Designing a minibinder against a bacterial thioesterase

The starting design is an 88-residue minibinder that lays its second strand along a strand of a bacterial thioesterase, with its second helix and tail covering the neighbouring surface. All structures and binding effects here are predictions and may be mistaken.

Target: MATNNPDQNLEEKKAFQDYYADDYAHCFGCGRLNDNGFQLKSYWDGDESVCHFSPKAYHTGGKKNIVYGGLIAALMDCHGAATAAAAKSRELGGVEKTGEMPRFVTAYLRVEYLLPTPIGCDLELRGRVKEVSGRKVFIEADIIAEEKVCAKGDMLFIQIKA

Starting binder: VRYRLFSAFFSRRNSSGGEIAVAIGLFVDMDLVSSENEARLEELFEAFVEATDAGSSEAEDYLHRFIDLIIEIDDANDGESILNLGIN

Binder Glu19, Ala21 and Ala23 form backbone hydrogen bonds with target Tyr113, Val111 and Leu109. The helix meets hydrophobic target residues, including Tyr108 and Ile158, and forms salt bridges with Arg135, Lys136 and Lys161. Each round mutates the running best and is compared with it.

Q: What do N14D and I20E in the strands do, together with T52S in the first helix?

A: The predicted effect is negative. Glu20 gains a salt bridge to target Arg110, but Asp14 loses the hydrogen bond to target Glu112, and both new acids probably repel that glutamate. Position 52 stays off the interface.

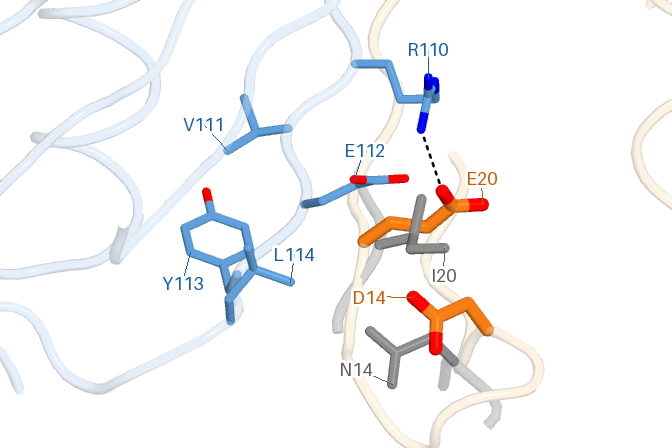
I20E and N14D near target Arg110 and Glu112, with old side chains gray, new ones orange and target residues blue. Dashes in these pictures mark polar contacts in a single prediction; the discussion ignores those that don't recur across predictions.

Q: How does the design fare with A23L and L26R in the second strand and D75N in the second helix?

A: Predicted binding weakens sharply. Leu23 keeps the backbone pairing, but Arg26 leaves target Ala107 and Ile158 for Val105 and the Thr106 backbone. Asn75 reduces the salt bridge with target Arg135 to a hydrogen bond. Either loss could matter.

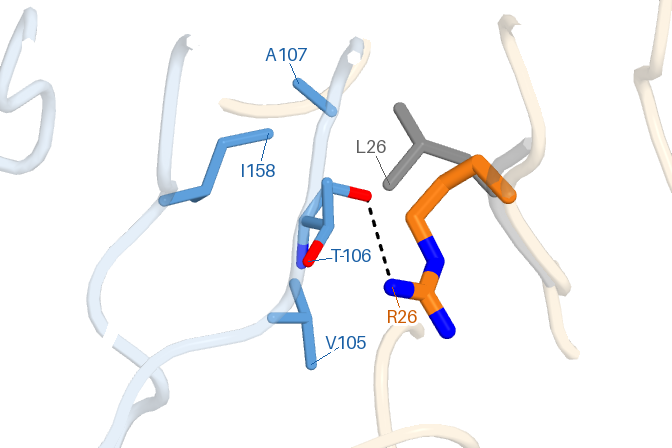
L26R with target Val105, Thr106, Ala107 and Ile158.

Q: What follows from L26F and the tail mutation I87A?

A: They are predicted to weaken binding. Phe26 keeps leucine's partners, whereas Ala87 seems too short to fill isoleucine's place against target Tyr24, Val105 and Ile160.

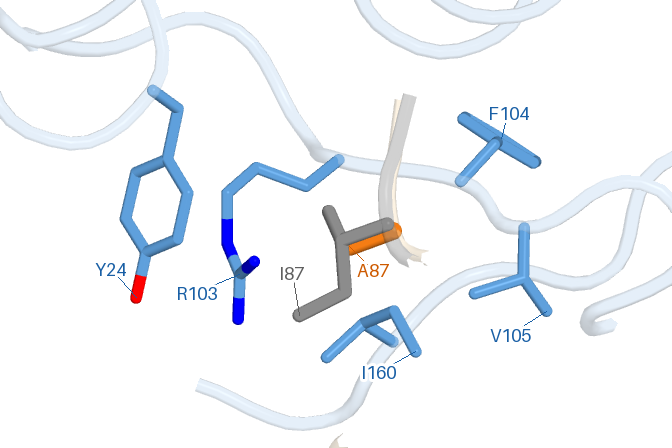
I87A with target Tyr24, Val105 and Ile160.

Q: What about L26Y, with L63P and D74E in the second helix?

A: The predicted effect is strongly negative, and no reliable complex emerges. Proline may disrupt the helix where Leu63 met target Tyr108, but the new contacts cannot be read.

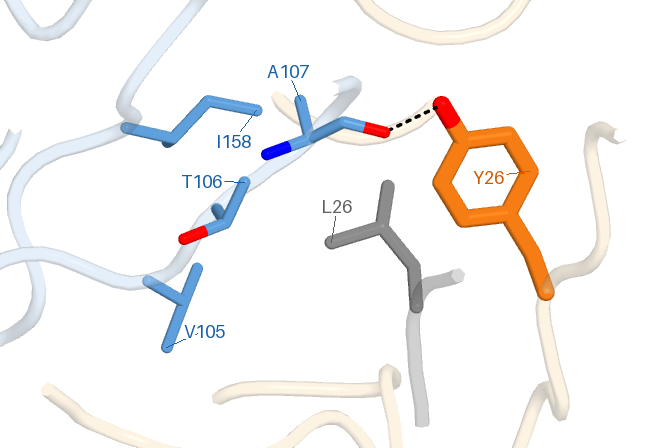
L26Y with target Ala107 and Ile158.

Q: How do N14T and the helix mutation D68F compare?

A: Predicted binding is essentially unchanged, so they are not kept. Thr14 only grazes target Glu112, and Phe68 gives up the salt bridge to target Lys136. Neither original bond appears essential.

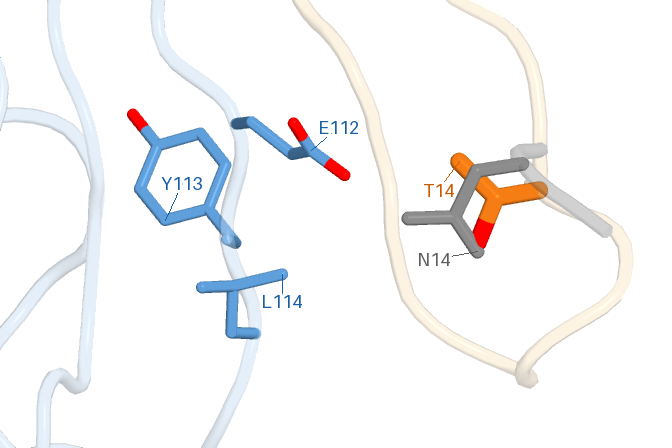
N14T with target Glu112.

Q: What happens with I24L and L26W in the second strand?

A: The pair is predicted to weaken binding greatly. Leu24 still meets target Tyr108. Trp26 hydrogen-bonds to the target's Ala107 backbone, but it and binder Ile67 lose target Ile158, suggesting that the large ring crowds this patch.

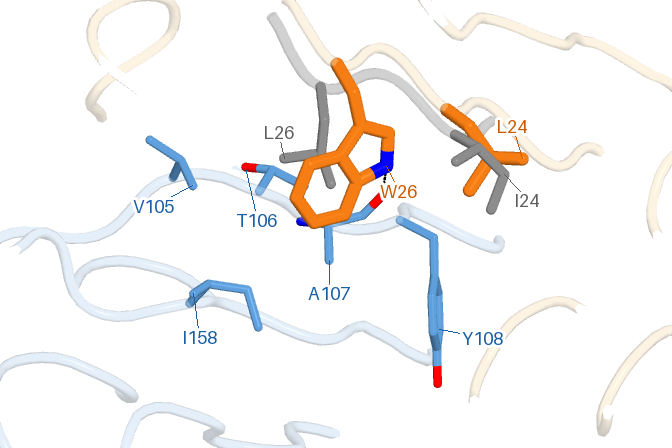
L26W and I24L with target Ala107, Tyr108 and Ile158.

Q: What comes of D75H, N77M and I87F, from the helix end into the tail?

A: The predicted effect is strongly negative. His75 loses the salt bridge to target Arg135, and Phe87 merely brushes the surface around target Val105, where isoleucine fitted. Met77 keeps its backbone bond to target Lys161, but binder Asp74 loses its salt bridge there.

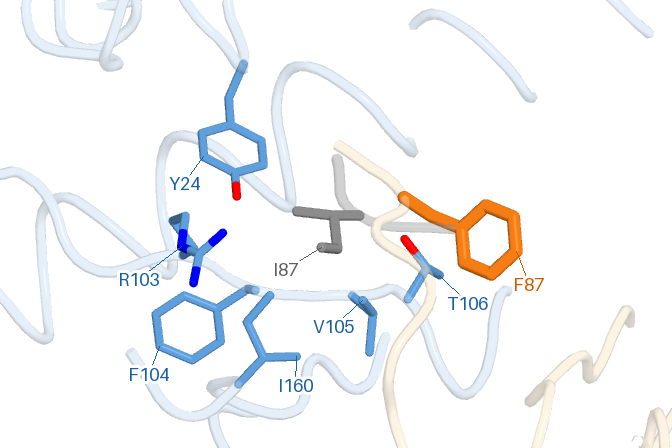
I87F with target Tyr24, Val105 and Ile160.

Q: How does G18L in the second strand combine with I71Q in the helix?

A: Predicted binding falls steeply. Leu18 reaches target Leu114, but Gln71 retains only Lys136 of isoleucine's target partners, losing Arg135 and Ile158. A polar side chain probably suits that hydrophobic contact poorly.

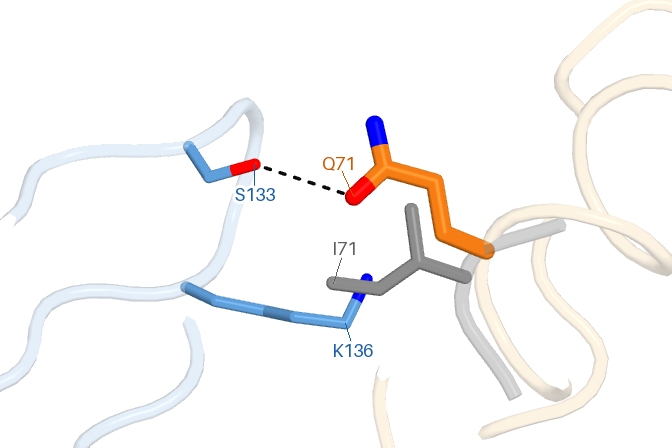
I71Q with target Ser133 and Lys136, the old binder overlaid on the new pose.

Q: What do A23Q in the strand and E60D in the helix bring?

A: They are predicted to strengthen binding, and both join the running best. Gln23 keeps the backbone bond to target Leu109, and Asp60 lightly touches target Arg110, a favorable charge pairing. Binder His64 gains target Tyr108 while binder Ile24 loosens from it. These small shifts do not clearly explain the gain.

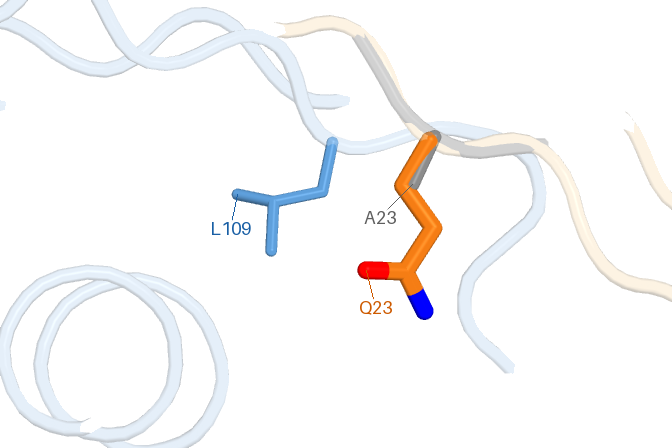
A23Q with target Leu109.

Q: What is the effect of I20E with I24V along the strand?

A: The predicted effect is negative. Glu20 again bridges to target Arg110 while lying close to the like charge of Glu112, which may offset the attraction. Val24 contacts target Tyr108, but binder His64 and Ile67 lose it.

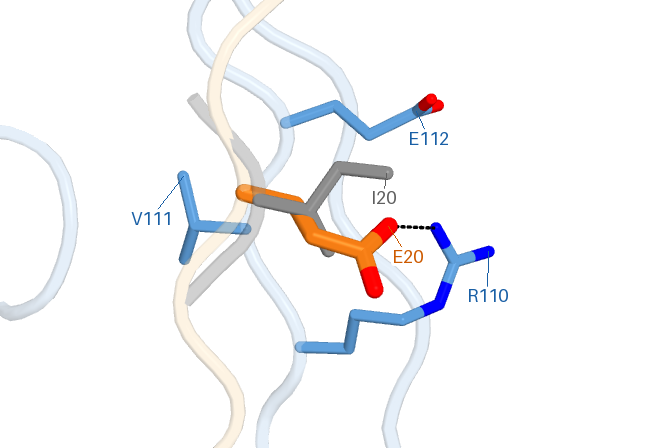
I20E with target Arg110 and Glu112.

Q: How do G18E, D75N and the terminal mutation N88F fare?

A: They are predicted to weaken binding substantially. Glu18 reaches target Leu114, but Asn75 again forfeits the salt bridge to target Arg135. Phe88 rests against target Asp77, Thr106 and Leu109 without asparagine's hydrogen bonds to Arg103, Phe104 and Thr106, probably loosening the tail.

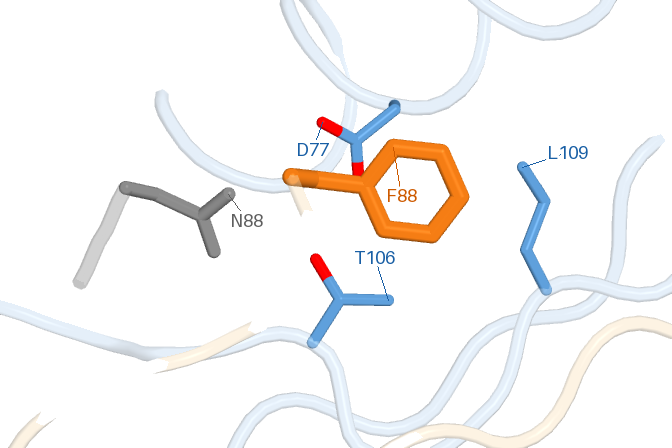
N88F with target Asp77, Thr106 and Leu109, the old binder overlaid on the new pose.

Q: What about Q23I in the strand and I87P in the tail?

A: Predicted binding weakens. Ile23 preserves the strand pairing, but Pro87 loses target Tyr24 and Ile160, and binder Asn88 loses its backbone bond to target Arg103. The tail again looks the likelier cause.

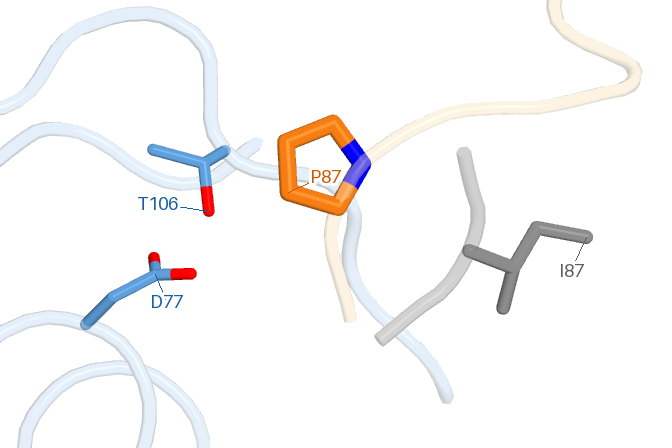
I87P with target Asp77 and Thr106, the old binder overlaid on the new pose.

Q: What results from I20V, L26H and D74Q?

A: The predicted effect is strongly negative, with the binder's placement left uncertain. Gln74 lacks the charge that paired with target Arg135 and Lys161, and His26 is more polar than leucine, but the cause remains unresolved.

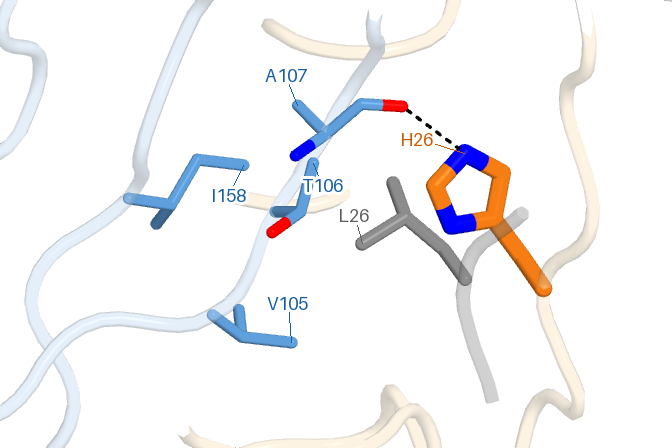
L26H with target Ala107 and Ile158.

Q: How does the design respond to N14K, A21R and I71E?

A: Predicted binding deteriorates badly, and no dependable pose is found. Charges replace Ala21 in the pairing strand and Ile71 beside target Ile158. Burying either could be costly, though there are no contacts to confirm this.

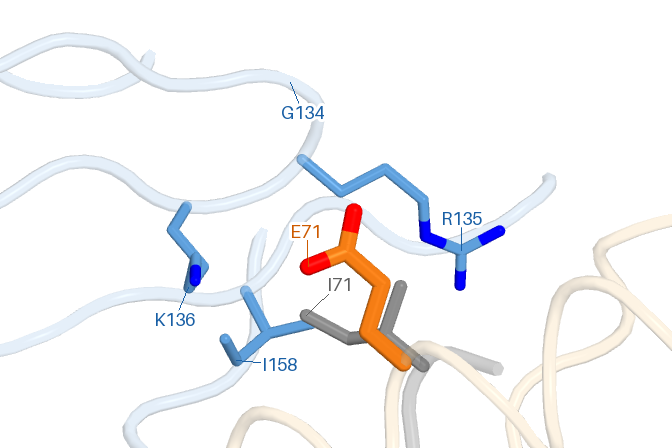
I71E with target Arg135, Lys136 and Ile158.

Q: What do V22A and G25A do in the second strand?

A: They are predicted to weaken binding. Ala22 keeps target Arg110 and adds Tyr108, while Ala25, like glycine, only skims target Thr106 and Ala107. Binder His64 and Ile67 lose Tyr108, so the helix may sit less well.

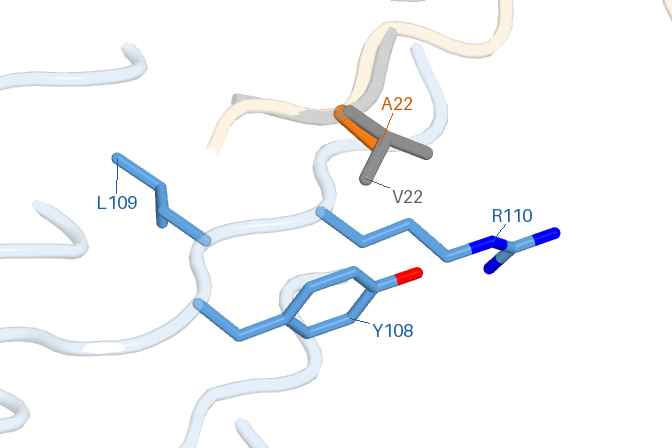
V22A with target Tyr108 and Arg110.

Q: What follows from L26M, L63I and the tail mutation L83I?

A: The predicted effect is strongly negative. Met26 keeps leucine's partners and Ile83 settles against target Ile158, but Ile63 loses target Tyr108, perhaps because it branches closer to the backbone. Binder Ile87 and Asn88 also shed contacts.

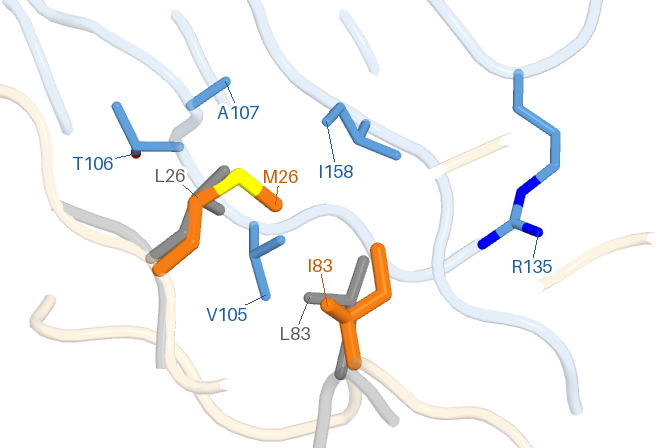
L26M and L83I with target Ala107 and Ile158.

Q: How do G18N, E19M and V22L along the second strand fare?

A: The predicted effect is positive, and all three enter the running best. Where glycine offered little, Asn18 hydrogen-bonds to target Glu112 and touches Leu114. Met19 keeps the backbone bond to target Tyr113, and Leu22 spans target Arg110 and Tyr108. The added bond and packing plausibly help, though no mutation is tested alone.

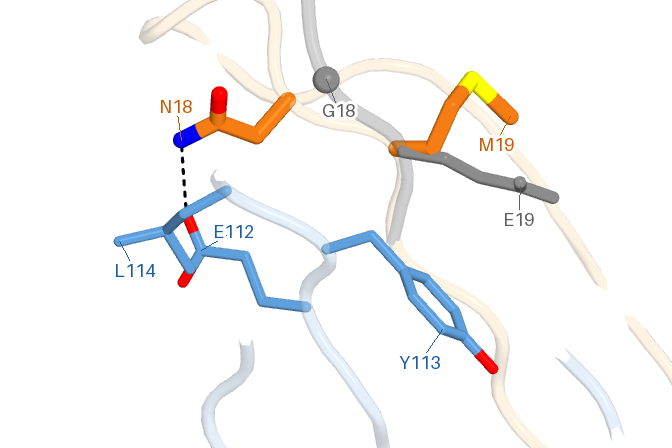
E19M and G18N with target Glu112, Tyr113 and Leu114.

Q: What happens with L63D in the helix and L83Q in the tail?

A: Predicted binding drops sharply. Asp63 hardly reaches target Tyr108, and Gln83 leaves target Ile158, consistent with both sites preferring hydrophobic side chains. Binder His64 also loses target Tyr108 and Phe138, and binder Asp60 loses the salt bridge it has by now formed with target Arg110.

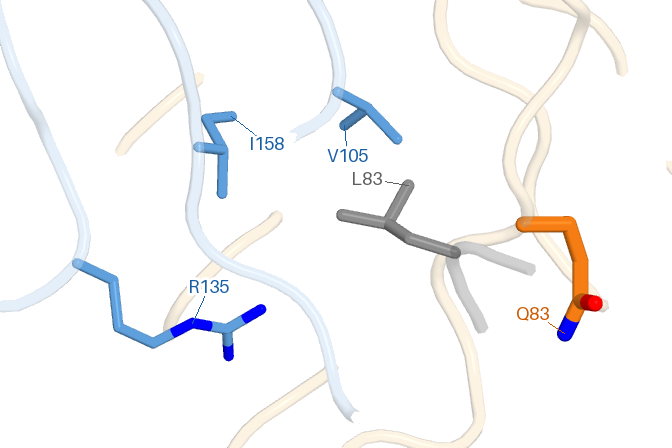
L83Q with target Val105, Arg135 and Ile158.

The best design overall carries G18N, E19M, V22L, A23Q and E60D. It is predicted to bind far better than the start, with a confidently modelled interface.

Final binder: VRYRLFSAFFSRRNSSGNMIALQIGLFVDMDLVSSENEARLEELFEAFVEATDAGSSEADDYLHRFIDLIIEIDDANDGESILNLGIN

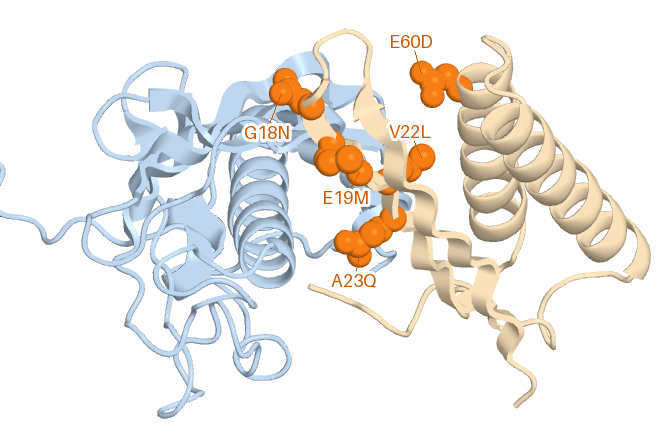
The final complex, with the target pale blue, the binder pale orange and side chains that differ from the start as orange spheres.

Because mutations come in groups, preferences at single positions are inferences. The predictions favor a binder strand paired with target Leu109, Val111 and Tyr113, with Asn18 bonding to target Glu112 and hydrophobic Ile20 and Leu22 lying across Arg110. They favor aliphatic side chains at binder Leu26, Leu63, Ile67, Ile71 and Leu83 over target Ala107, Tyr108 and Ile158. Acidic Asp60, Asp74 and Asp75 complement target Arg110, Arg135 and Lys161, while Ile87 and Asn88 secure the tail through packing and hydrogen bonds.

The predictions disfavor extra acids beside target Glu112, polar residues at binder positions 63, 71 and 83, and loss of the charge at 74 or 75. They also argue against replacing binder Leu26, Ile87 or Asn88, since every design that does so is predicted to bind more weakly.